Target, ribonuclease P protein component: MREKEPSNHTDSPDRRFTLSKSHILRGRRNFEELFSSSSLLTSKEVNLRYRTYPNADKNVLVGFIAPKKIGNAVKRIRTKRLLREAYRLNQHIITELPEITEMGLHYVFMAKHANLTFDMAERSVTDLLKQLRSTLTSKPSPI

Starting antibody Fv: VH: QITLKESGPTLVKPTQTLTLTCTFSGFSLSDKGMADSWIRQPPGKALEWLALITGLDAKDNNPSLKSRLTVTKDTSKNQVVLTMTNMDPVDTATYYCARSINNRYFDYWGQGTLVTVSS VL: DIQMTQSPSSLSTSVGDRVTITCRASQGIYYGLAWYQQKPGKAPKLLIYEASKLQSGVASRFSGSGSGTDFTFTISSLQPEDVATYFCQQYFFDVFTFGQGTKLEIK

Structure prediction before any mutation:
């Protein structure tokens, strides 16, 4: 089995960069379930909340949140679009892992502030995806 | 047995830089989801979270103090170091290190060290 | 930052009484709330996490409830060793923030 390195979304001819509505986290119950017992990963501009489920029927679903505290509606809409685009181009870091075929995964990117450039958003999103990859592929911590 | 212990100076003059070390045992920052935080408590006042570092080198700082705080780690020594610049008498507090799993609540705390900032 | 407004600020009651302390978040934090006990000169001790889950080794007279913005901490029957200051903490958003505390005393 050939292992692909994560890329900067260029020079990967077999890789898809689509993000359809079927991969977006939706529904009040799903968000409530996620946020009731989620884990937090942090980066410079963006945080990631995630939860794994033993049932793969939960699928791999992503969400994007721009909290009201970071700015007005125009700034929040722009910020969510930047996060979505950064994820769309870099999702392969997670979605191509063999480990996710055996579990459900819900995760939400949450902006820490507005006025992000795409480069800032992409660095933070990529950093978080790599942290998540390390978490999903490491052995469980003792409690 | 999980333990954390803060060490460093107990008296600092205004404008000086504070360096505190958290030494812990019974866990490693390389354990899944592990993070170490610094939290302070001025005498008789509420706790204030300062900064965290994870085993994956992820860092986060309280934005009200961001330019003054640096956090680093030495995983092989089970140590985390907080550096806080330009100390002022209002920074007089007990400083704690505490651990969390997945950056949530703090399940184990050090005993704390009182740092007094005065002339 | 998420402000945590805790009440009452102090409370004096008798051994055996039921104690209730509330914590209100300035915006919804779902279940991302913990309760701590802090005795004078000591570090906080985690009692409750995820709003209502009892930490291992914590006496069953302590309990928590609530979600969203309104949370309640209860001691079902106050014991002498429960004299302390109690804090809530939210961990749904960074920056992690704490309530100002409720100082609990025995009459």
């Amino acid at each position: 089995m050939r292992e692909k390195e994560p890329s900067n979304h260029t020079d990967s001819p077999d890789r898809r960069f689509t993000l359809s509505k079927s991969h977006i986290l939706r529904g009040r119950r799903n968000f409530e379930e996620l946020f009731s017992s989620s884990s937090l990963l942090t980066s410079k501009e963006v945080n990631l909340r995630y939860r794994t489920y033993p049932n793969a029927d939960k699928n791999v679903l992503v969400g994007f949140i721009a909290p009201k505290k970071i700015g007005n509606a125009v700034k929040r809409i722009r910020t969510k679009r930047l996060l979505r685009e950064a994820y769309r181009l870099n999702q392969h870091i997670i979605t191509e892992l063999p480990e996710i075929t055996e579990m459900g995964l819900h995760y939400v990117f949450m902006a820490k502030h507005a006025n992000l450039t795409f480069d800032m958003a992409e660095r933070s999103v990529t950093d978080l995806l790599k942290q998540l990859r390390s978490t999903l592929t490491s052995k469980p911590s003792p409690i | 047995q999980i333990t954390l212990k803060e060490s460093g100076p107990t008296l600092v003059k205004p404008t000086q830089t504070l360096t505190l070390t958290c030494t812990f045992s019974g866990f490693s920052l390389s354990d899944k989801g592990m993070a170490d935080s610094w939290i302070r408590q001025p005498p008789g006042k509420a706790l204030e979270w300062l900064a965290l570092i994870t085993g994956l080198d992820a860092k986060d700082n309280n934005p009200s103090l961001k330019s003054r705080l640096t956090v680093t780690k030495d995983t092989s020594k089970n140590q985390v170091v907080l550096t806080m610049t330009n100390m002022d008498p209002v920074d007089t507090a007990t400083y704690y290190c505490a651990r969390s799993i997945n950056n949530r609540y703090f399940d184990y705390w050090g005993q704390g060290t009182l740092v007094t900032v005065s002339s | 930052d998420i402000q945590m407004t805790q009440s009452p600020s102090s409370l004096s009651t008798s051994v055996g009484d039921r104690v209730t302390i509330t914590c209100r978040a300035s915006q919804g934090i779902y279940y991302g709330l913990a309760w701590y006990q802090q005795k004078p000169g000591k570090a906080p001790k985690l009692l409750i996490y995820e709003a209502s889950k009892l930490q291992s080794g914590v006496a069953s007279r302590f309990s928590g409830s609530g979600s969203g913005t309104d949370f309640t901490f209860t001691i079902s029957s106050l014991q002498p060793e429960d004299v302390a200051t109690y804090f809530c903490q939210q961990y749904f958003f960074d920056v992690f923030t704490f309530g100002q505390g409720t100082k609990l005393e025995i009459k």

The modelled site centers on target residues Ser39 to Thr42, Asn47, Arg49 and Met110, all in strands. Around them lie the helical residues Phe31, Glu32 and Phe35, the basic Lys68, Lys69 and Lys112, and the C-terminal stretch from Gln131 to Ile143.

Binder residues are marked HC (heavy chain) or LC (light chain) and numbered sequentially along each chain; unmarked residues belong to the target. All structures and binding outcomes are computational estimates, and none has been measured. Each round edits the reference, the best design so far, and is compared with it.

## Round 1

HC L52H/LC Y31N, in CDR-H2 and CDR-L1, gives a poorer predicted binder than the starting design. The edits replace an aliphatic and an aromatic side chain with more polar ones. Neither design is placed reliably on the target, so contacts cannot explain the result.

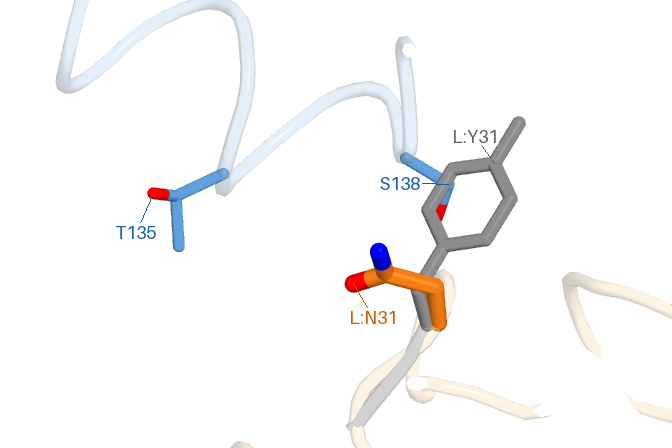
LC Y31N near target Thr135 and Ser138, with the old binder laid onto the new pose, the old side chain gray, the new one orange and target residues blue. Each close-up shows one of several predicted models, with close polar atoms joined by dashes; some don't hold up in repeat predictions, and the text doesn't count them.

## Round 2

With LC Y30F/D94F, predicted affinity falls. CDR-L1 loses a hydroxyl, and CDR-L3 exchanges a carboxylate for a phenyl ring. The binding mode remains uncertain, and the two effects cannot be separated.

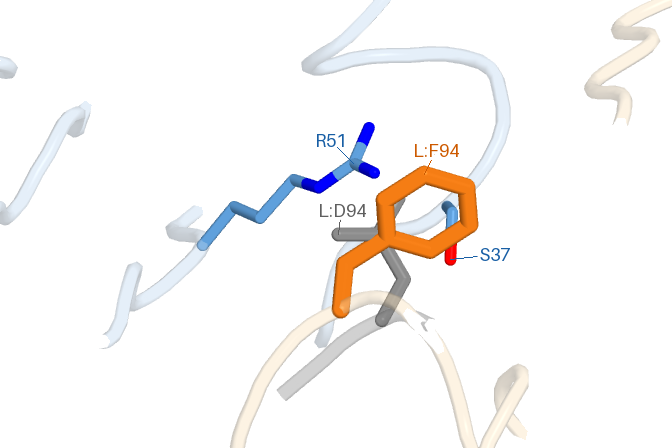
LC D94F near target Ser37 and Arg51, with the old binder laid onto the new pose.

## Round 3

LC Y30V is disfavored by the calculation. As a single edit, it suggests that a small branched side chain serves this CDR-L1 position less well than tyrosine, although there is no dependable structure to show why.

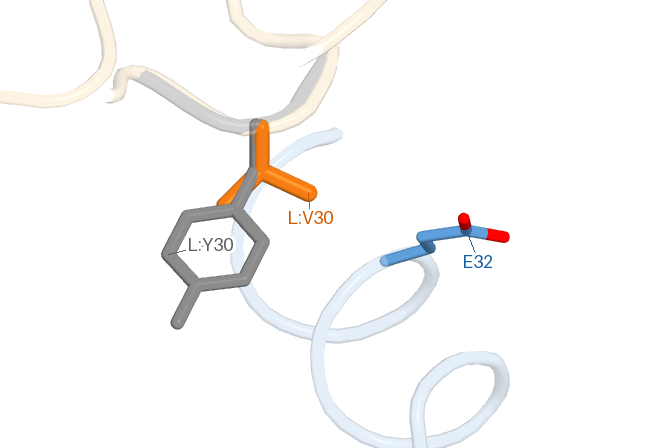
LC Y30V near target Glu32, with the old binder superposed on the new pose.

## Round 4

Predicted binding is weaker with LC Y30K/Y31W, which puts a positive charge and a larger ring in place of adjacent CDR-L1 tyrosines. The complex is again too uncertain to interpret, and the starting design remains the reference.

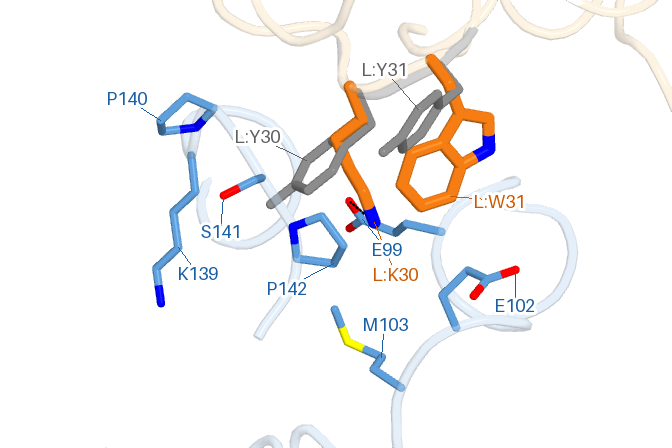
LC Y30K/Y31W near target Glu99, Glu102, Met103 and Lys139 to Pro142, with the old binder overlaid on the new pose.

## Round 5

With HC R104N, in CDR-H3, predicted affinity rises sharply, and this variant becomes the reference. The Fv now adopts a well-defined pose, yet HC Asn104 only grazes Leu40, too little contact to explain the gain. Removing arginine may be what matters: a long, positive side chain could be hard to accommodate on a surface that includes Arg49.

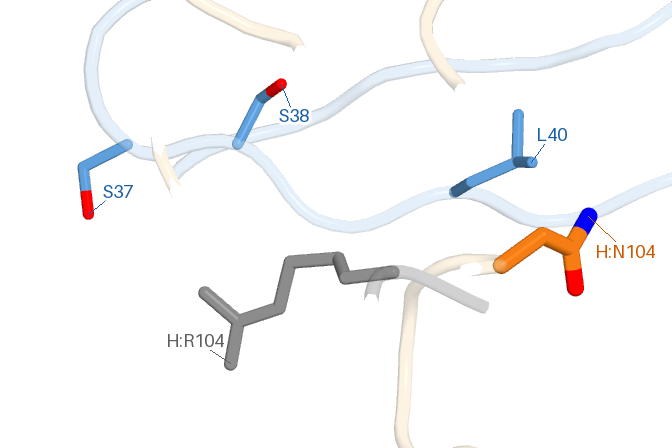
HC R104N with target Ser37, Ser38 and Leu40.

## Round 6

HC N102I/LC Y30F is expected to be a much weaker binder. In the reference, HC Asn102 of CDR-H3 rests against Ser39 and forms a backbone-to-backbone hydrogen bond with Leu40, while LC Tyr30 lies against Glu32 and Phe35. The variant has no reliable placement. A branched, nonpolar isoleucine may disturb the backbone pairing, but the missing tyrosine hydroxyl could also contribute.

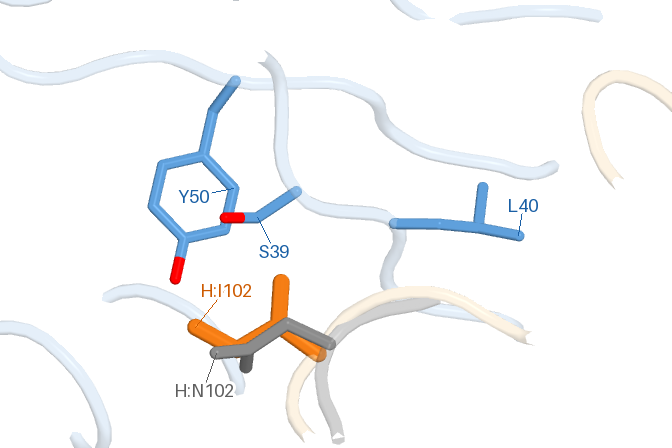
HC N102I with target Ser39, Leu40 and Tyr50.

## Round 7

HC D31N/N103D is strongly disfavored by the calculation. Before the edits, HC Asp31 of CDR-H1 contacts Pro142, and HC Asn103 of CDR-H3 hydrogen-bonds to Arg49 and the Ser38 backbone. Afterward, the pose is uncertain. Aspartate might seem a good partner for Arg49, but it lacks the amide's hydrogen-bond donor. That is a possible cause, though neither edit is tested alone.

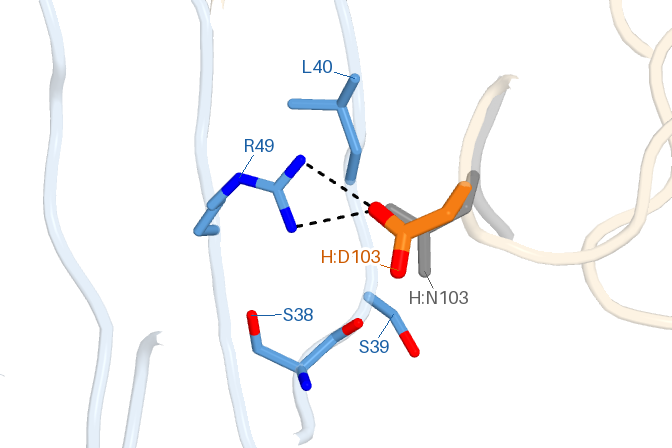
HC N103D with target Ser38, Ser39, Leu40 and Arg49.

## Round 8

LC Y30D/F92M is a far poorer predicted binder. Where LC Tyr30 touches both Glu32 and Phe35, aspartate reaches only Phe35, and neighboring LC Tyr31 loses its hydrogen bond to Glu32. Repulsion between the carboxylates is a plausible reason. In CDR-L3, LC Met92 keeps the phenylalanine's contacts with Phe35, Arg49 and Met110, and its backbone gains a hydrogen bond to Arg49.

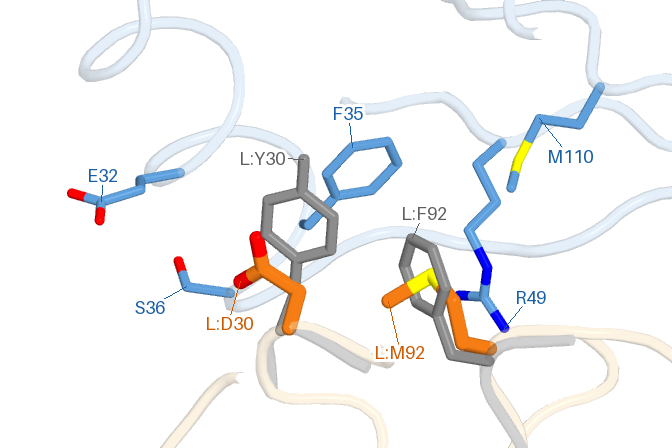
LC Y30D/F92M with target Glu32, Phe35, Ser36, Arg49 and Met110.

## Round 9

LC F92M alone lowers predicted affinity. Methionine still contacts Phe35 and Arg49 and adds the backbone hydrogen bond, but here it misses Met110. A broad, rigid ring probably fills this patch better than a flexible chain. The decline is smaller than in round 8, implying that LC Y30D carries its own cost there.

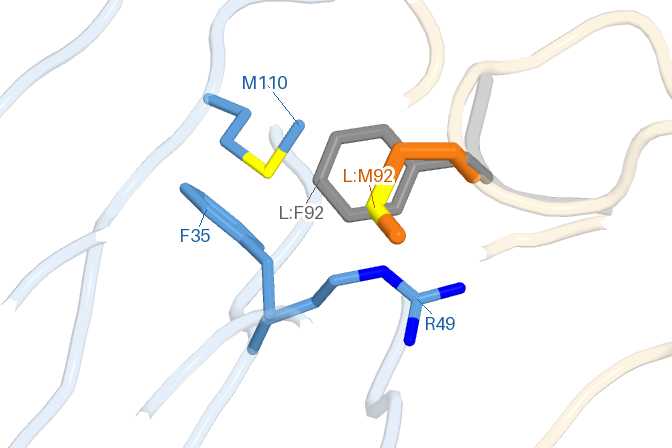
LC F92M with target Phe35, Arg49 and Met110.

## Round 10

Predicted binding is much weaker with HC K32R/LC F93D. In CDR-H1, HC Lys32 contacts Thr135 and Ser141; arginine keeps hydrogen bonds to both and adds others to the Leu136 and Ser138 backbones. In CDR-L3, LC Phe93 gives up its packing against Pro67 and Met110, and the aspartate forms a salt bridge with Lys69. Elsewhere, HC Asn103 shifts from Ser38 and Arg49 to Leu40. The new polar contacts may fail to repay the lost hydrophobic packing, but the edits are not separated.

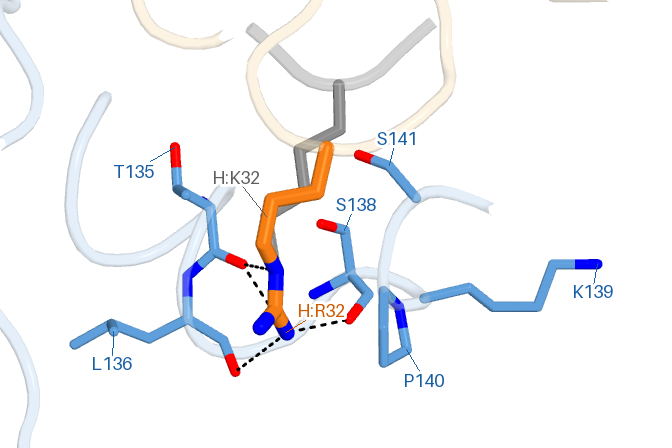
HC K32R with target Thr135, Leu136 and Ser138 to Ser141.

## Round 11

HC G33R/LC V95P is a better predicted binder, and both edits are carried forward. In CDR-H1, HC Gly33 scarcely reaches Ser141, whereas arginine hydrogen-bonds to its backbone and lies against Pro140 and Ile143. Adjacent HC Lys32 trades its bonds to Thr135 and Ser141 for one to Ser134.

LC Pro95, like the valine before it, only brushes Lys69. The gain could reflect fuller contact with the target's tail, a stiffer CDR-L3, or both.

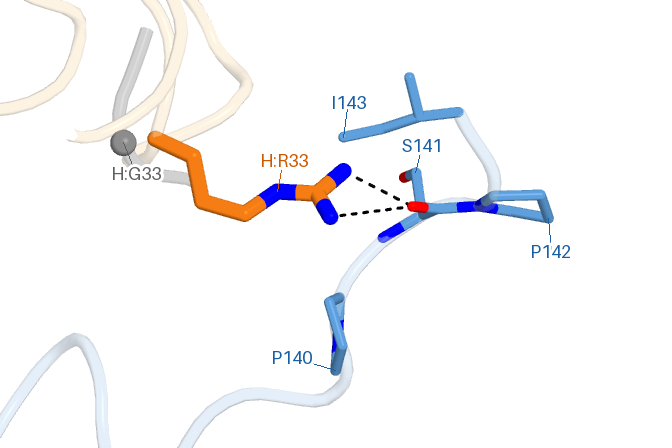
HC G33R with target Pro140, Ser141, Pro142 and Ile143.

## Round 12

With HC A58N, in CDR-H2, predicted affinity falls. Alanine simply sits against Thr42, while asparagine hydrogen-bonds to its side chain and backbone and touches Gln131. However, the backbone of LC Asp94 loses its bond to Lys69. The larger side chain may shift the Fv, or its new bonds may not offset the cost of shedding water.

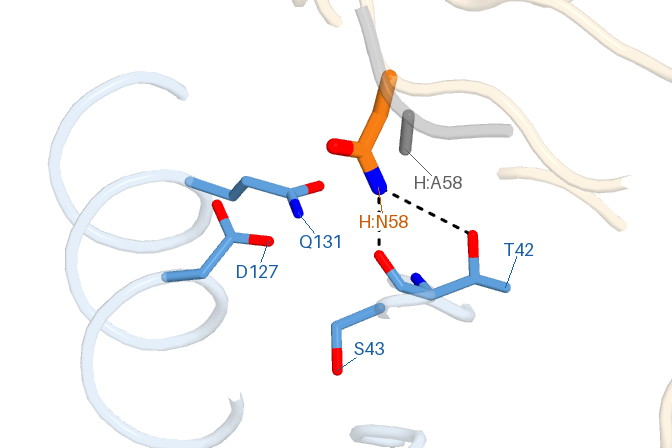
HC A58N with target Thr42, Ser43, Asp127 and Gln131.

## Round 13

HC Y105G/LC D94T is favored by the calculation and becomes the reference. LC Asp94 hydrogen-bonds to Asn47 and, through its backbone, to Lys69, and forms a salt bridge with Lys112. Threonine gives up the salt bridge, keeps both hydrogen bonds and adds one from its backbone to Asn47.

HC position 105, in CDR-H3, makes no consistent target contact as tyrosine or glycine. Elsewhere, HC Asp60 gains a hydrogen bond to Thr42 as HC Ala58 leaves it, and HC Asn102 gains one to Ser39. HC Asn103 releases Ser38 and Arg49, which now bond to HC Asn104. Glycine may let the loop settle differently, but either edit could account for the gain.

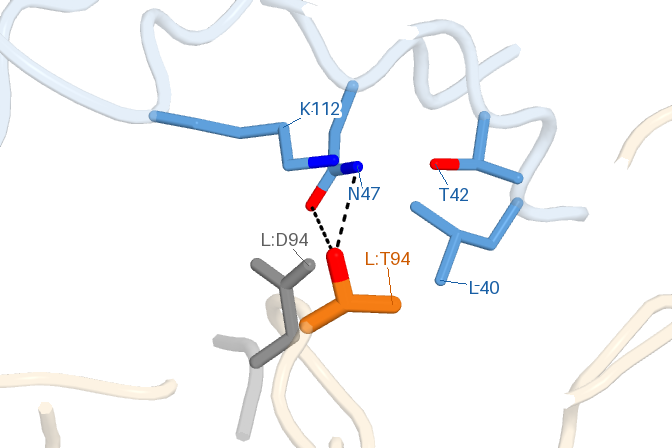
LC D94T with target Leu40, Thr42, Asn47 and Lys112.

## Round 14

LC Y30L/Y91F is expected to be a far weaker binder. LC Tyr30 spans Phe31, Glu32 and Phe35, whereas leucine meets only Phe35. LC position 91, in CDR-L3, keeps its backbone hydrogen bond to Arg49. New bonds form to the Ser36 and Ser38 backbones, but those from LC Tyr31 to Glu32, LC Phe92 to Arg49 and HC Asp60 to Thr42 disappear. Loss of the LC Tyr30 ring is a likely contributor, although LC Y91F cannot be excluded.

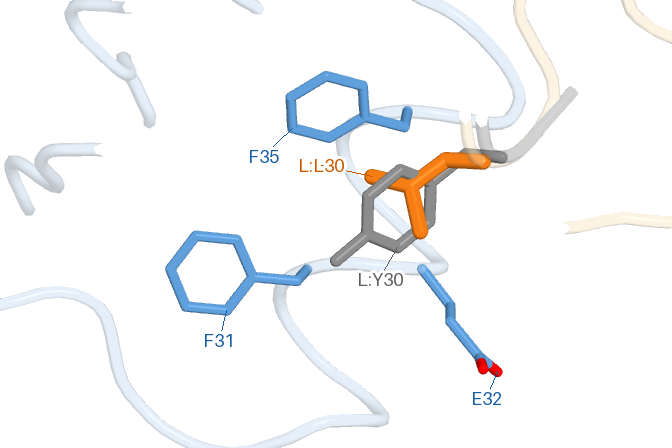
LC Y30L with target Phe31, Glu32 and Phe35.

## The resulting design

The best design comes from round 13. It carries HC G33R/R104N/Y105G and LC D94T/V95P and is a far better predicted binder than the start.

Final sequence: VH: QITLKESGPTLVKPTQTLTLTCTFSGFSLSDKRMADSWIRQPPGKALEWLALITGLDAKDNNPSLKSRLTVTKDTSKNQVVLTMTNMDPVDTATYYCARSINNNGFDYWGQGTLVTVSS VL: DIQMTQSPSSLSTSVGDRVTITCRASQGIYYGLAWYQQKPGKAPKLLIYEASKLQSGVASRFSGSGSGTDFTFTISSLQPEDVATYFCQQYFFTPFTFGQGTKLEIK

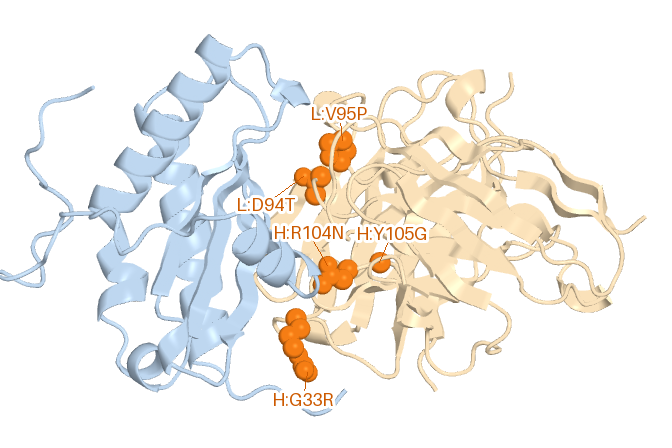
The final complex, with the target pale blue, the binder pale orange and side chains that differ from the start as orange spheres.

The predictions favor an aromatic light-chain surface: LC Tyr30 and LC Tyr31 against the helix bearing Glu32 and Phe35, and LC Phe92 and LC Phe93 around Met110. Along Ser38 to Leu40 and Arg49, they favor compact, neutral hydrogen-bonding side chains, here asparagines at HC 102 to 104. Asparagine in place of arginine at HC 104 is the clearest single gain.

On the evidence of paired edits, they also favor arginine at HC 33 against the C-terminal tail together with proline at LC 95, and threonine at LC 94 beside Asn47 together with glycine at HC 105.

The calculation disfavors replacing LC Tyr30 or LC Phe92 and enlarging HC Ala58 to asparagine. Isoleucine at HC 102 and aspartate at HC 103 or LC 93 also warrant caution, though each appears only in a pair. On this target, an added hydrogen bond or salt bridge does not by itself ensure stronger predicted binding.